Shaping a nanobody against a Corallococcus protease

A surface made of beta strands and their bordering loops poses a mixed chemical problem. A binder has to cover hydrophobic side chains while compensating the polar groups beside them for the water they lose. This site on a protease from Corallococcus had that character, with valine, leucine, tyrosine and proline lying among glutamines and charged residues. The structures and binding effects described here were all predicted by computation, and none was measured.

Target sequence: MFVLLALGLGSAGCSAPNHQPIIHAGPRPLGSPSTPGGLKFEEGTVIQLQLEVTDEDNDEIFYRWSQQPPNPAGVFSDPHTATPTWTVPAPPDDPNQSILLYVEVEDHNGGVLVGQSPSLYILPKQQ

Starting nanobody: EVQLVESGGGLVQPGGSLTLSCAASGFTFNLNYMAWYRQAPGKKRELVAGIYNGGGARYMDSVKGRFTISRDNAKNSVYLQMNSLRAEDTAVYYCATLIWEDDDQDIVWGQGTLVTVSS

Computed backbone of the complex, before any changes:
């Protein structure tokens, strides 16, 4: 059951309000600049992701990372932790196709937030 | 500048249907997550449905099977089809997206459109 102060229950009533988690930074590659033009990474690079989340109620926080489009697929070290790594996949057929990383952040009794990375573009591996 | 303009709210009987629309501008629409949130009187705003840039959708449990989010990238628009409406769906519905500003990601809201479900 997820509880925001304003949420009803997904399947049952909510009697006590809960504060949803707060995203303070990220999701983005650690150390990346903020850039409206997107970020570029070479195929095979292992990117450490940055995400900072707090919950005023100290509830357990659950994470689910994903990418869009789902192909070509990179590899998350663990999509259910706050700061996994993501291994950059081979470039898509369209060289202008970006990939975005998403994280869903939810507490046991609270709301759901979604974070979205800057656009990521894949460069072929140099020889 | 980013703009989100909702429409389609109104008064409807329980069991009825409404379609909400959100026209978006000022950002690269086809690359952005779009969402519908709602806020009932005296309650905090809650995520109702979200749609990823690739078209995949997620729903809160209480609306699964009744609501459908969709997007039309050619029209820079996102929609919420609401069927089998119930009194507890009464709220102001907000279109939202996520925009990077400098080092932070901010949620950007539309003005909201009121949905009232009442017999």
């Amino acid at each position: 059951m997820f509880v925001l102060l304003a949420l009803g229950l997904g399947s049952a009533g909510c009697s006590a309000p809960n504060h949803q988690p707060i995203i303070h930074a990220g999701p983005r590659p650690l150390g990346s600049p903020s850039t409206p033009g997107g970020l570029k990474f070479e195929e095979g690079t292992v990117i450490q992701l940055q995400l900072e989340v707090t919950d005023e109620d100290n509830d357990e926080i659950f994470y689910r990372w994903s990418q869009q489009p789902p192909n070509p697929a990179g590899v998350f070290s663990d999509p259910h932790t706050a700061t996994p790594t993501w291994t950059v996949p081979a470039p898509p057929d369209d060289p202008n196709q970006s990939i975005l990383l998403y994280v869903e952040v939810e507490d046991h009794n609270g709301g759901v937030l979604v974070g979205q990375s800057p656009s990521l573009y894949i460069l072929p591996k140099q020889q | 500048e980013v703009q989100l303009v909702e429409s389609g709210g109104g008064l409807v009987q329980p069991g009825g249907s409404l379609t909400l629309s959100c026209a978006a501008s000022g950002f690269t629409f086809n690359l952005n997550y779009m969402a519908w949130y709602r806020q009932a009187p005296g309650k905090k705003r809650e995520l109702v449905a979200g749609i990823y840039n690739g078209g995949g959708a997620r729903y809160m449990d209480s609306v699964k099977g009744r609501f459908t989010i969709s997007r039309d990238n050619a029209k820079n628009s996102v929609y919420l089809q609401m069927n089998s409406l119930r009194a507890e769906d009464t709220a102001v519905y907000y279109c939202a997206t996520l925009i990077w500003e400098d080092d932070d990601q901010d949620i950007v809201w539309g003005q909201g459109t009121l949905v009232t479900v009442s017999s």

Numbering runs sequentially along each chain and follows no antibody scheme. The nanobody met the target with its three binding loops, CDR1, CDR2 and CDR3, and part of its framework. Each trial made one or two swaps in the current lead, the best binder up to that point.

Trial 1 combined L31Q in CDR1 with L98D in CDR3. Leu31 had grazed target residues including Leu100 and Gln116, while Leu98 had rested against target Val114 and Gly115. Predicted binding after the swaps was far weaker, and they were dropped. The complex could not be modelled with confidence. Burying a charge beside a valine was a plausible cost, although the two swaps could not be judged separately.

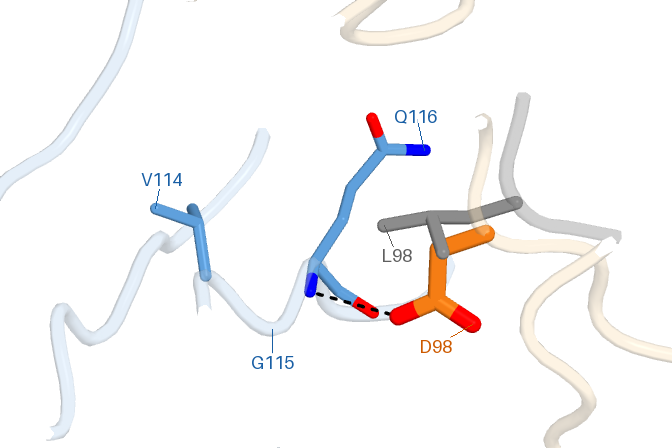
L98D near target Val114, Gly115 and Gln116, with the old side chain gray, the new one orange and target residues blue. Here and below, any dashes link polar atoms that lie close in one sampled model; the discussion ignores those that don't recur across predictions.

Trial 2 paired Y33A in CDR1 with W100M in CDR3. Tyr33 had covered target Tyr102 and Val114, and Trp100 had lain against the target loops around Pro27 and Pro118. Both had also hydrogen-bonded to target Gln116. Built from the starting design, this variant was predicted to be much the weaker binder and was discarded. No reliable arrangement of the two proteins emerged, perhaps because so much aromatic surface had gone at once.

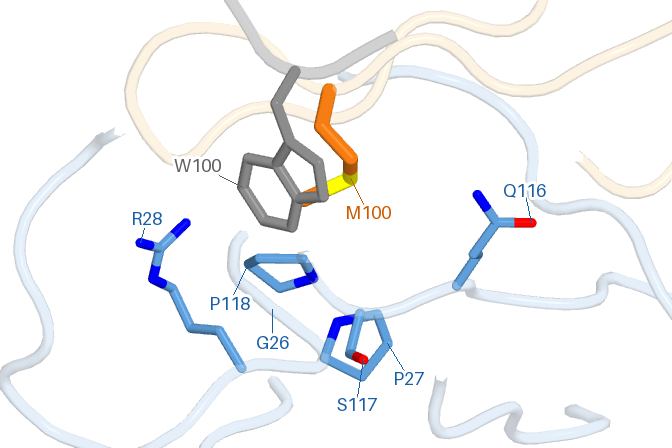
W100M among target Gly26, Pro27, Arg28 and Pro118.

Trial 3 made L98P alone, replacing the leucine that lay against target Val114 and Gly115. The modelled grip was tighter than before, and the variant became the current lead. Pro98 only brushed target Val114 and Gln116, the binder shifted, and its Tyr52 lost a hydrogen bond to target Glu104. These contacts did not explain the gain. Proline restricts the backbone and may have held CDR3 in a useful shape.

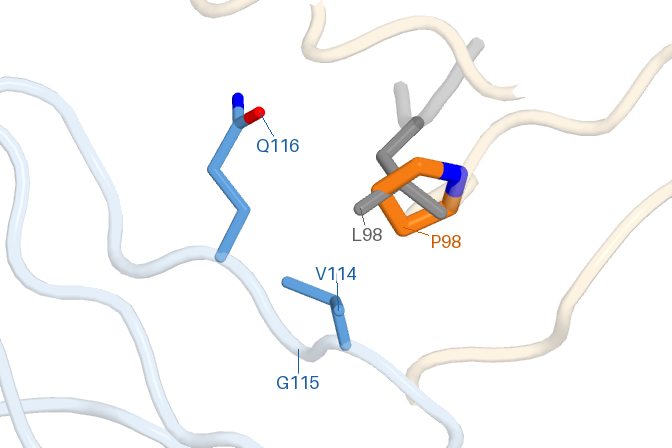
L98P beside target Val114, Gly115 and Gln116.

Trial 4, Y33F, removed the hydroxyl from the ring covering target Tyr102 and Val114. Following the swap, computed binding was essentially unaltered, so tyrosine stayed. Phe33 kept the same packing and the hydrogen bond from its backbone to target Gln116, suggesting that the hydroxyl contributed little.

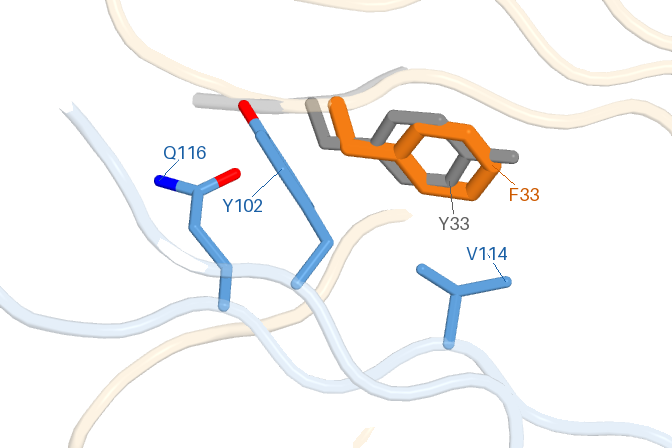
Y33F with target Tyr102, Val114 and Gln116.

Trial 5 introduced G54N and G56I in CDR2, where neither glycine had made lasting contact with the target. The pair pushed predicted binding upward and joined L98P in the current lead. Asn54 hydrogen-bonded to target Gln68, and Ile56 lightly touched target Gln68 and Pro70. Farther away, binder Lys44 gained a hydrogen bond to the backbone of target His19. The new side chains probably reached surface that glycine could not.

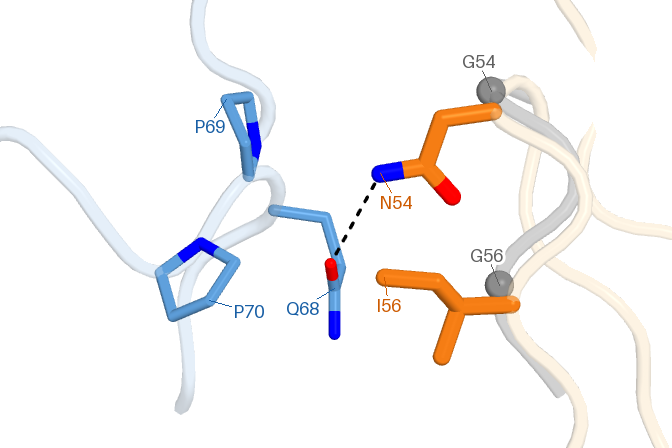
G54N and G56I near target Gln68, Pro69 and Pro70.

Trial 6 made N54D, turning the amide that bonded to target Gln68 into a carboxylate. Binding after this swap was predicted to be weaker, and asparagine was retained. Asp54 merely skimmed that glutamine, and the bond from binder Lys44 disappeared. Aspartate is close to asparagine in shape, but its charged side chain cannot donate a hydrogen bond, so the position seemed to suit a neutral donor.

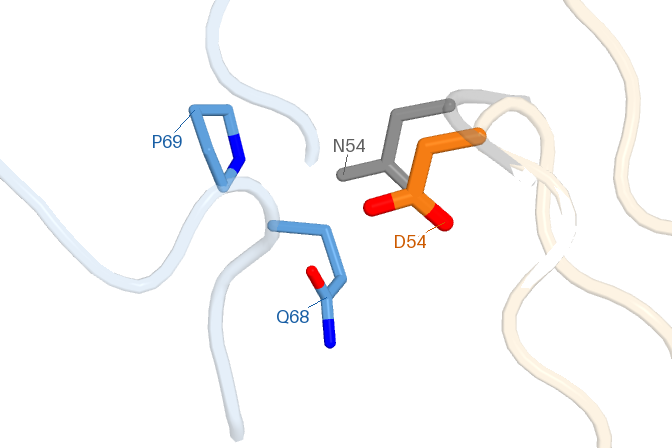
N54D beside target Gln68 and Pro69.

Trial 7 repeated Y33F on the updated lead, where Tyr33 still covered target Tyr102 and Val114. The variant was computed to be neither clearly stronger nor weaker, and was not adopted. Phenylalanine again preserved the contacts, which suggested that the CDR2 swaps had given the hydroxyl no new role.

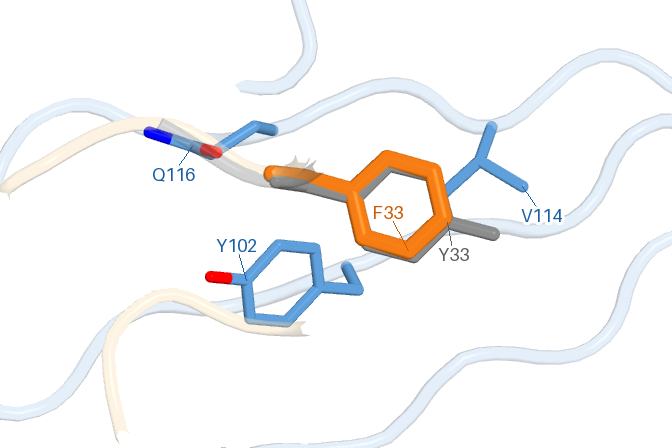
Y33F against target Tyr102, Val114 and Gln116.

Trial 8, I56S, replaced the isoleucine at the fringe of target Gln68 and Pro70. The predicted grip was looser than before, so isoleucine remained. Ser56 made no persistent contact. Even glancing contact from a larger hydrophobic side chain may have helped, or its branching may have steadied the loop.

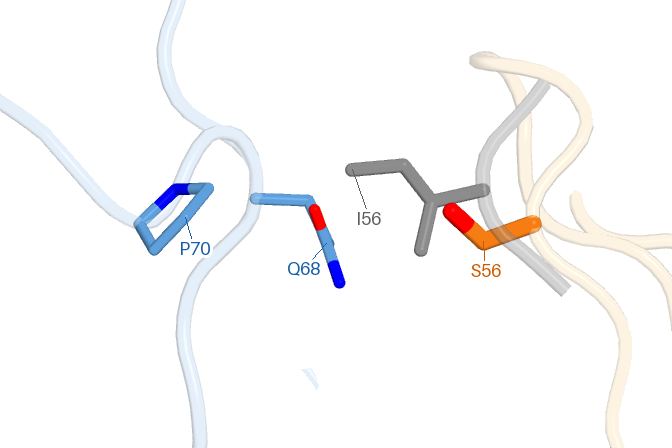
I56S near target Gln68 and Pro70.

Trial 9 combined W100S and Q105N in CDR3. Trp100 had spread across target Gly26, Pro27, Arg28, Ser34 and Pro118, while Gln105 had touched target Gly115 and bonded to the backbone of target Gln116. Following the swaps, modelled binding was greatly reduced, and both were rejected. Ser100 found backbone hydrogen bonds at target Gln116 and Ser117, as Asn105 did at target Gly26, but binder Asp103 lost its salt bridge to target Arg28. The new bonds apparently could not replace the broad packing and original anchoring of the loop.

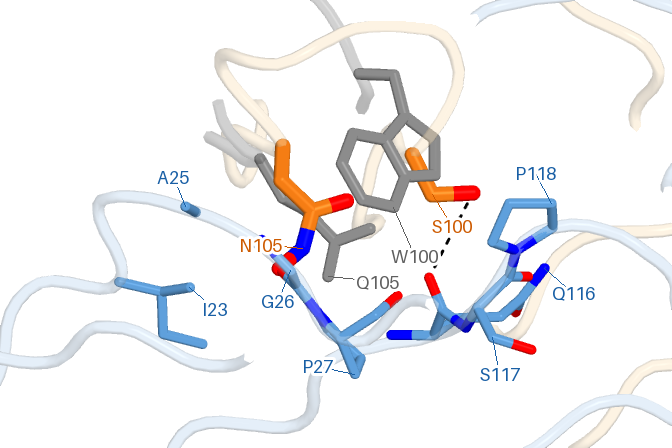
W100S and Q105N with target Gly26, Pro27, Gln116 and Ser117.

Trial 10 restored two starting residues through I56G and P98L. Ile56 had grazed target Gln68 and Pro70, and Pro98 had grazed target Val114 and Gln116. The reversal pushed predicted binding sharply downward, leaving the current lead in place. Gly56 had no stable contact, Leu98 met target Gly115, and binder Trp100 lost its packing against target Pro27 and Arg28. This fitted the idea that proline helped position CDR3, although losing Ile56 probably contributed too.

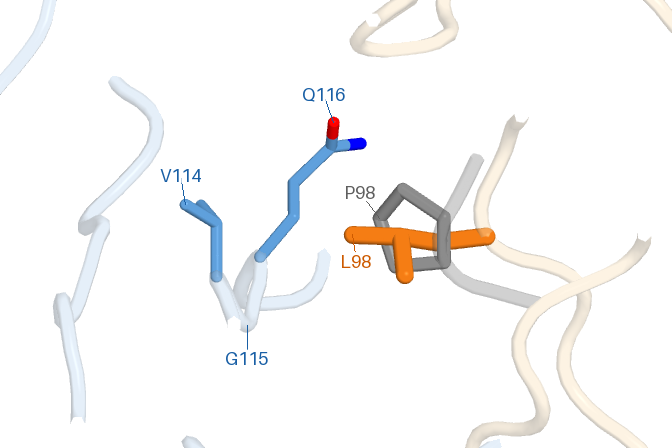
P98L beside target Val114, Gly115 and Gln116.

Trial 11 paired L31V with Q105Y. The backbone of Leu31 had bonded to target Gln116, and Gln105 had bonded to that residue's backbone while touching target Gly115. Expected binding after the swaps was far weaker, and neither was kept. Tyr105 preserved its bond and reached target Ile23, Gly26 and Pro27. However, Val31 lost the backbone bond, and binder Asn53 let go of target Leu100 and Tyr102. Contact gained in one region seemed to have cost the fit in another, with either swap possibly responsible.

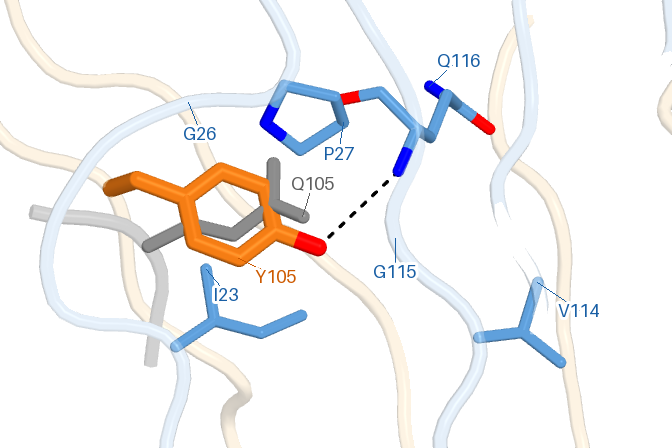
Q105Y among target Ile23, Gly26, Pro27 and Gln116.

Trial 12 made R58Q in CDR2 and I107F in CDR3. Arg58 had formed a salt bridge with target Glu104 while sitting near the positive target Arg64, and Ile107 had leaned on target Leu113. The variant was predicted to bind about as well as the current lead, which stayed. Gln58 hydrogen-bonded to target Glu104, and Phe107 covered target Leu113 and Val114. Losing the salt bridge may have been offset by relief of repulsion or by the wider packing.

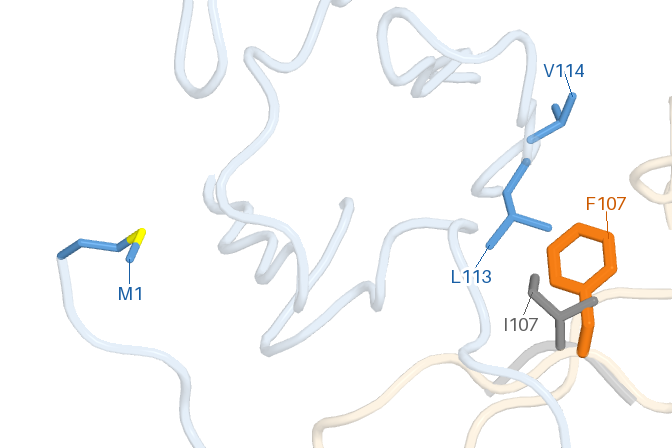
I107F with target Met1, Leu113 and Val114.

Trial 13 combined Y33I with Y52T in CDR2. Tyr33 had covered target Tyr102 and Val114, and Tyr52 had lain against target Gln68 and Tyr102. The computed grip was much looser than before, and both tyrosines were retained. Ile33 kept the old partners, but Thr52 no longer reached target Tyr102, and binder Tyr37 lost its bond to the backbone of target Val112. The smaller, branched side chains probably filled this region less well than the rings.

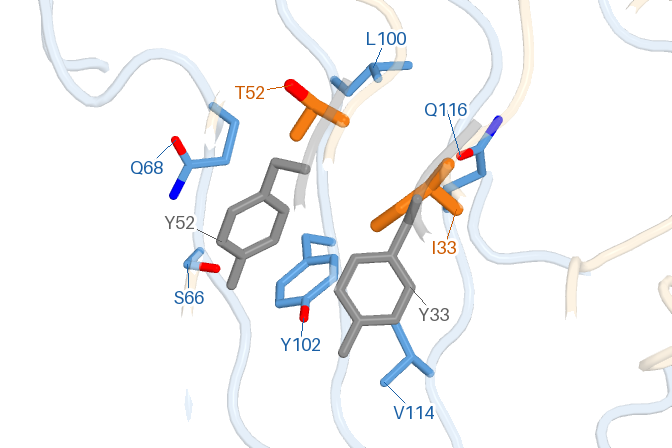
Y33I and Y52T around target Gln68, Tyr102 and Val114.

Trial 14 introduced L31N and I107T. Leu31 had bonded through its backbone to target Gln116, and Ile107 had touched target Leu113. Following the swaps, predicted binding was enhanced, and both entered the current lead. Asn31 kept the backbone bond and added a hydrogen bond to target Ser119, while Thr107 still met target Leu113. Binder Lys44 lost its bond to target His19. The new polar contact was a plausible source of the gain, but neither swap was tested alone.

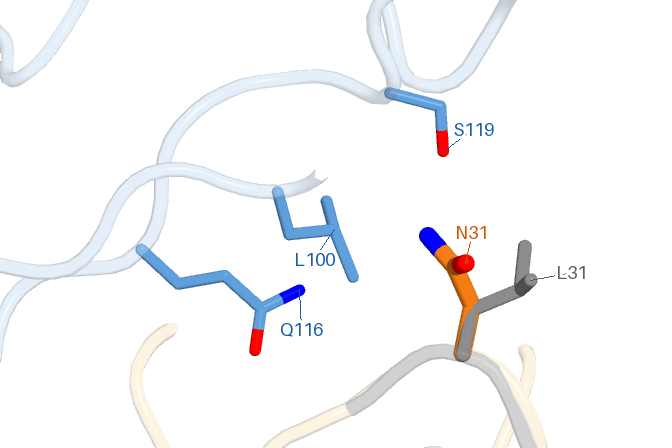
L31N near target Leu100, Gln116 and Ser119.

Trial 15, D104R, reversed the charge of a CDR3 residue that had only skirted target His24 and Ala25. The swap moved predicted binding essentially nowhere and was not carried forward. Arg104 settled against target His24, while binder Asn31 lost its bond to target Ser119. Those changes may have cancelled, or both may have mattered little.

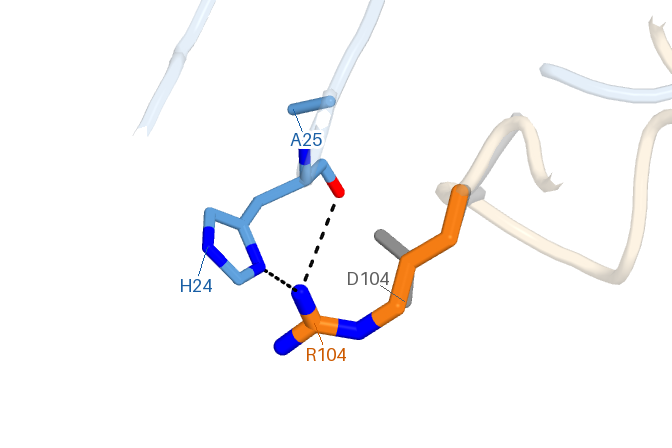
D104R beside target His24 and Ala25.

Trial 16 paired Y52L with Q105A. Tyr52 had contacted target Gln68 and Tyr102, and Gln105 had bonded to the backbone of target Gln116. Modelled binding after the swaps was far weaker, and they were discarded. Leu52 retained only target Tyr102, and Ala105 had no lasting partner. The binder shifted and its Asn31 lost its hydrogen bonds, suggesting that one or both original side chains had helped align the interface.

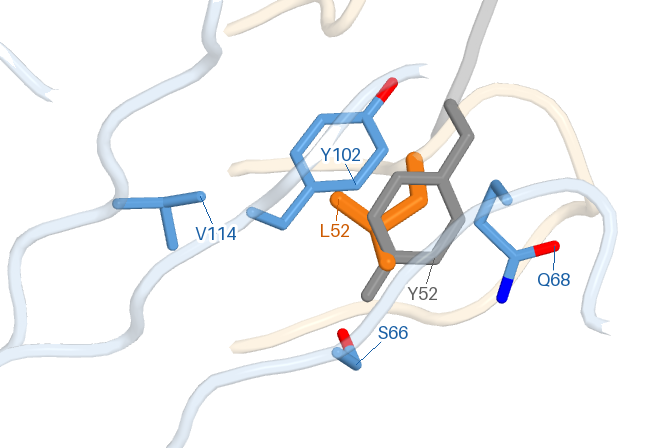
Y52L with target Ser66, Gln68, Tyr102 and Val114.

Trial 17 made Q105D alone, replacing the glutamine bonded to the backbone of target Gln116. Against the current lead, the variant was predicted to be much the weaker binder and was rejected. Asp105 held no steady contact, binder Asp102 lost its backbone bond to target Ser34, and binder Asp103 lost its salt bridge to target Arg28. A shorter, charged side chain probably could not reproduce the glutamine's bond, and another negative charge may have distorted an already acidic loop.

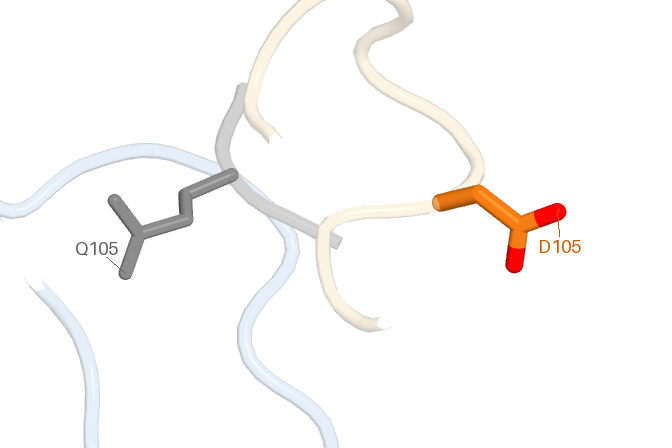
Q105D with the old binder laid onto the new pose and no target residue near enough to be drawn.

The best design overall came from trial 14. It carried L31N, G54N, G56I, L98P and I107T, and was predicted to bind far better than the starting nanobody, with a confidently modelled interface.

Final nanobody: EVQLVESGGGLVQPGGSLTLSCAASGFTFNNNYMAWYRQAPGKKRELVAGIYNNGIARYMDSVKGRFTISRDNAKNSVYLQMNSLRAEDTAVYYCATPIWEDDDQDTVWGQGTLVTVSS

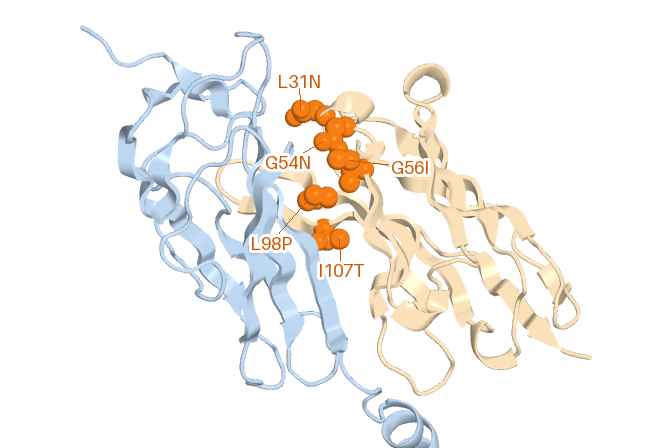
The final complex, with the target pale blue, the binder pale orange and side chains that differ from the start as orange spheres.

For this target, the predictions favored aromatic side chains at binder positions 33 and 52 around target Tyr102, with tyrosine or phenylalanine serving at 33, and tryptophan at 100 across the loops bearing target Pro27 and Pro118. Those rings were removed only in paired swaps, so their individual importance remained uncertain. The predictions also favored neutral amides at specific polar contacts: binder Gln105 for the backbone of target Gln116, binder Asn54 for target Gln68 and, less certainly, binder Asn31 for target Ser119.

Proline at binder position 98 and isoleucine at 56 were preferred despite their light contacts, while positions 58, 104 and 107 appeared more tolerant. The predictions argued against acidic side chains at 54 or 105, a small residue at 56, and swaps that traded the aromatic rings for smaller groups or loosened CDR3 from the target loop around Arg28.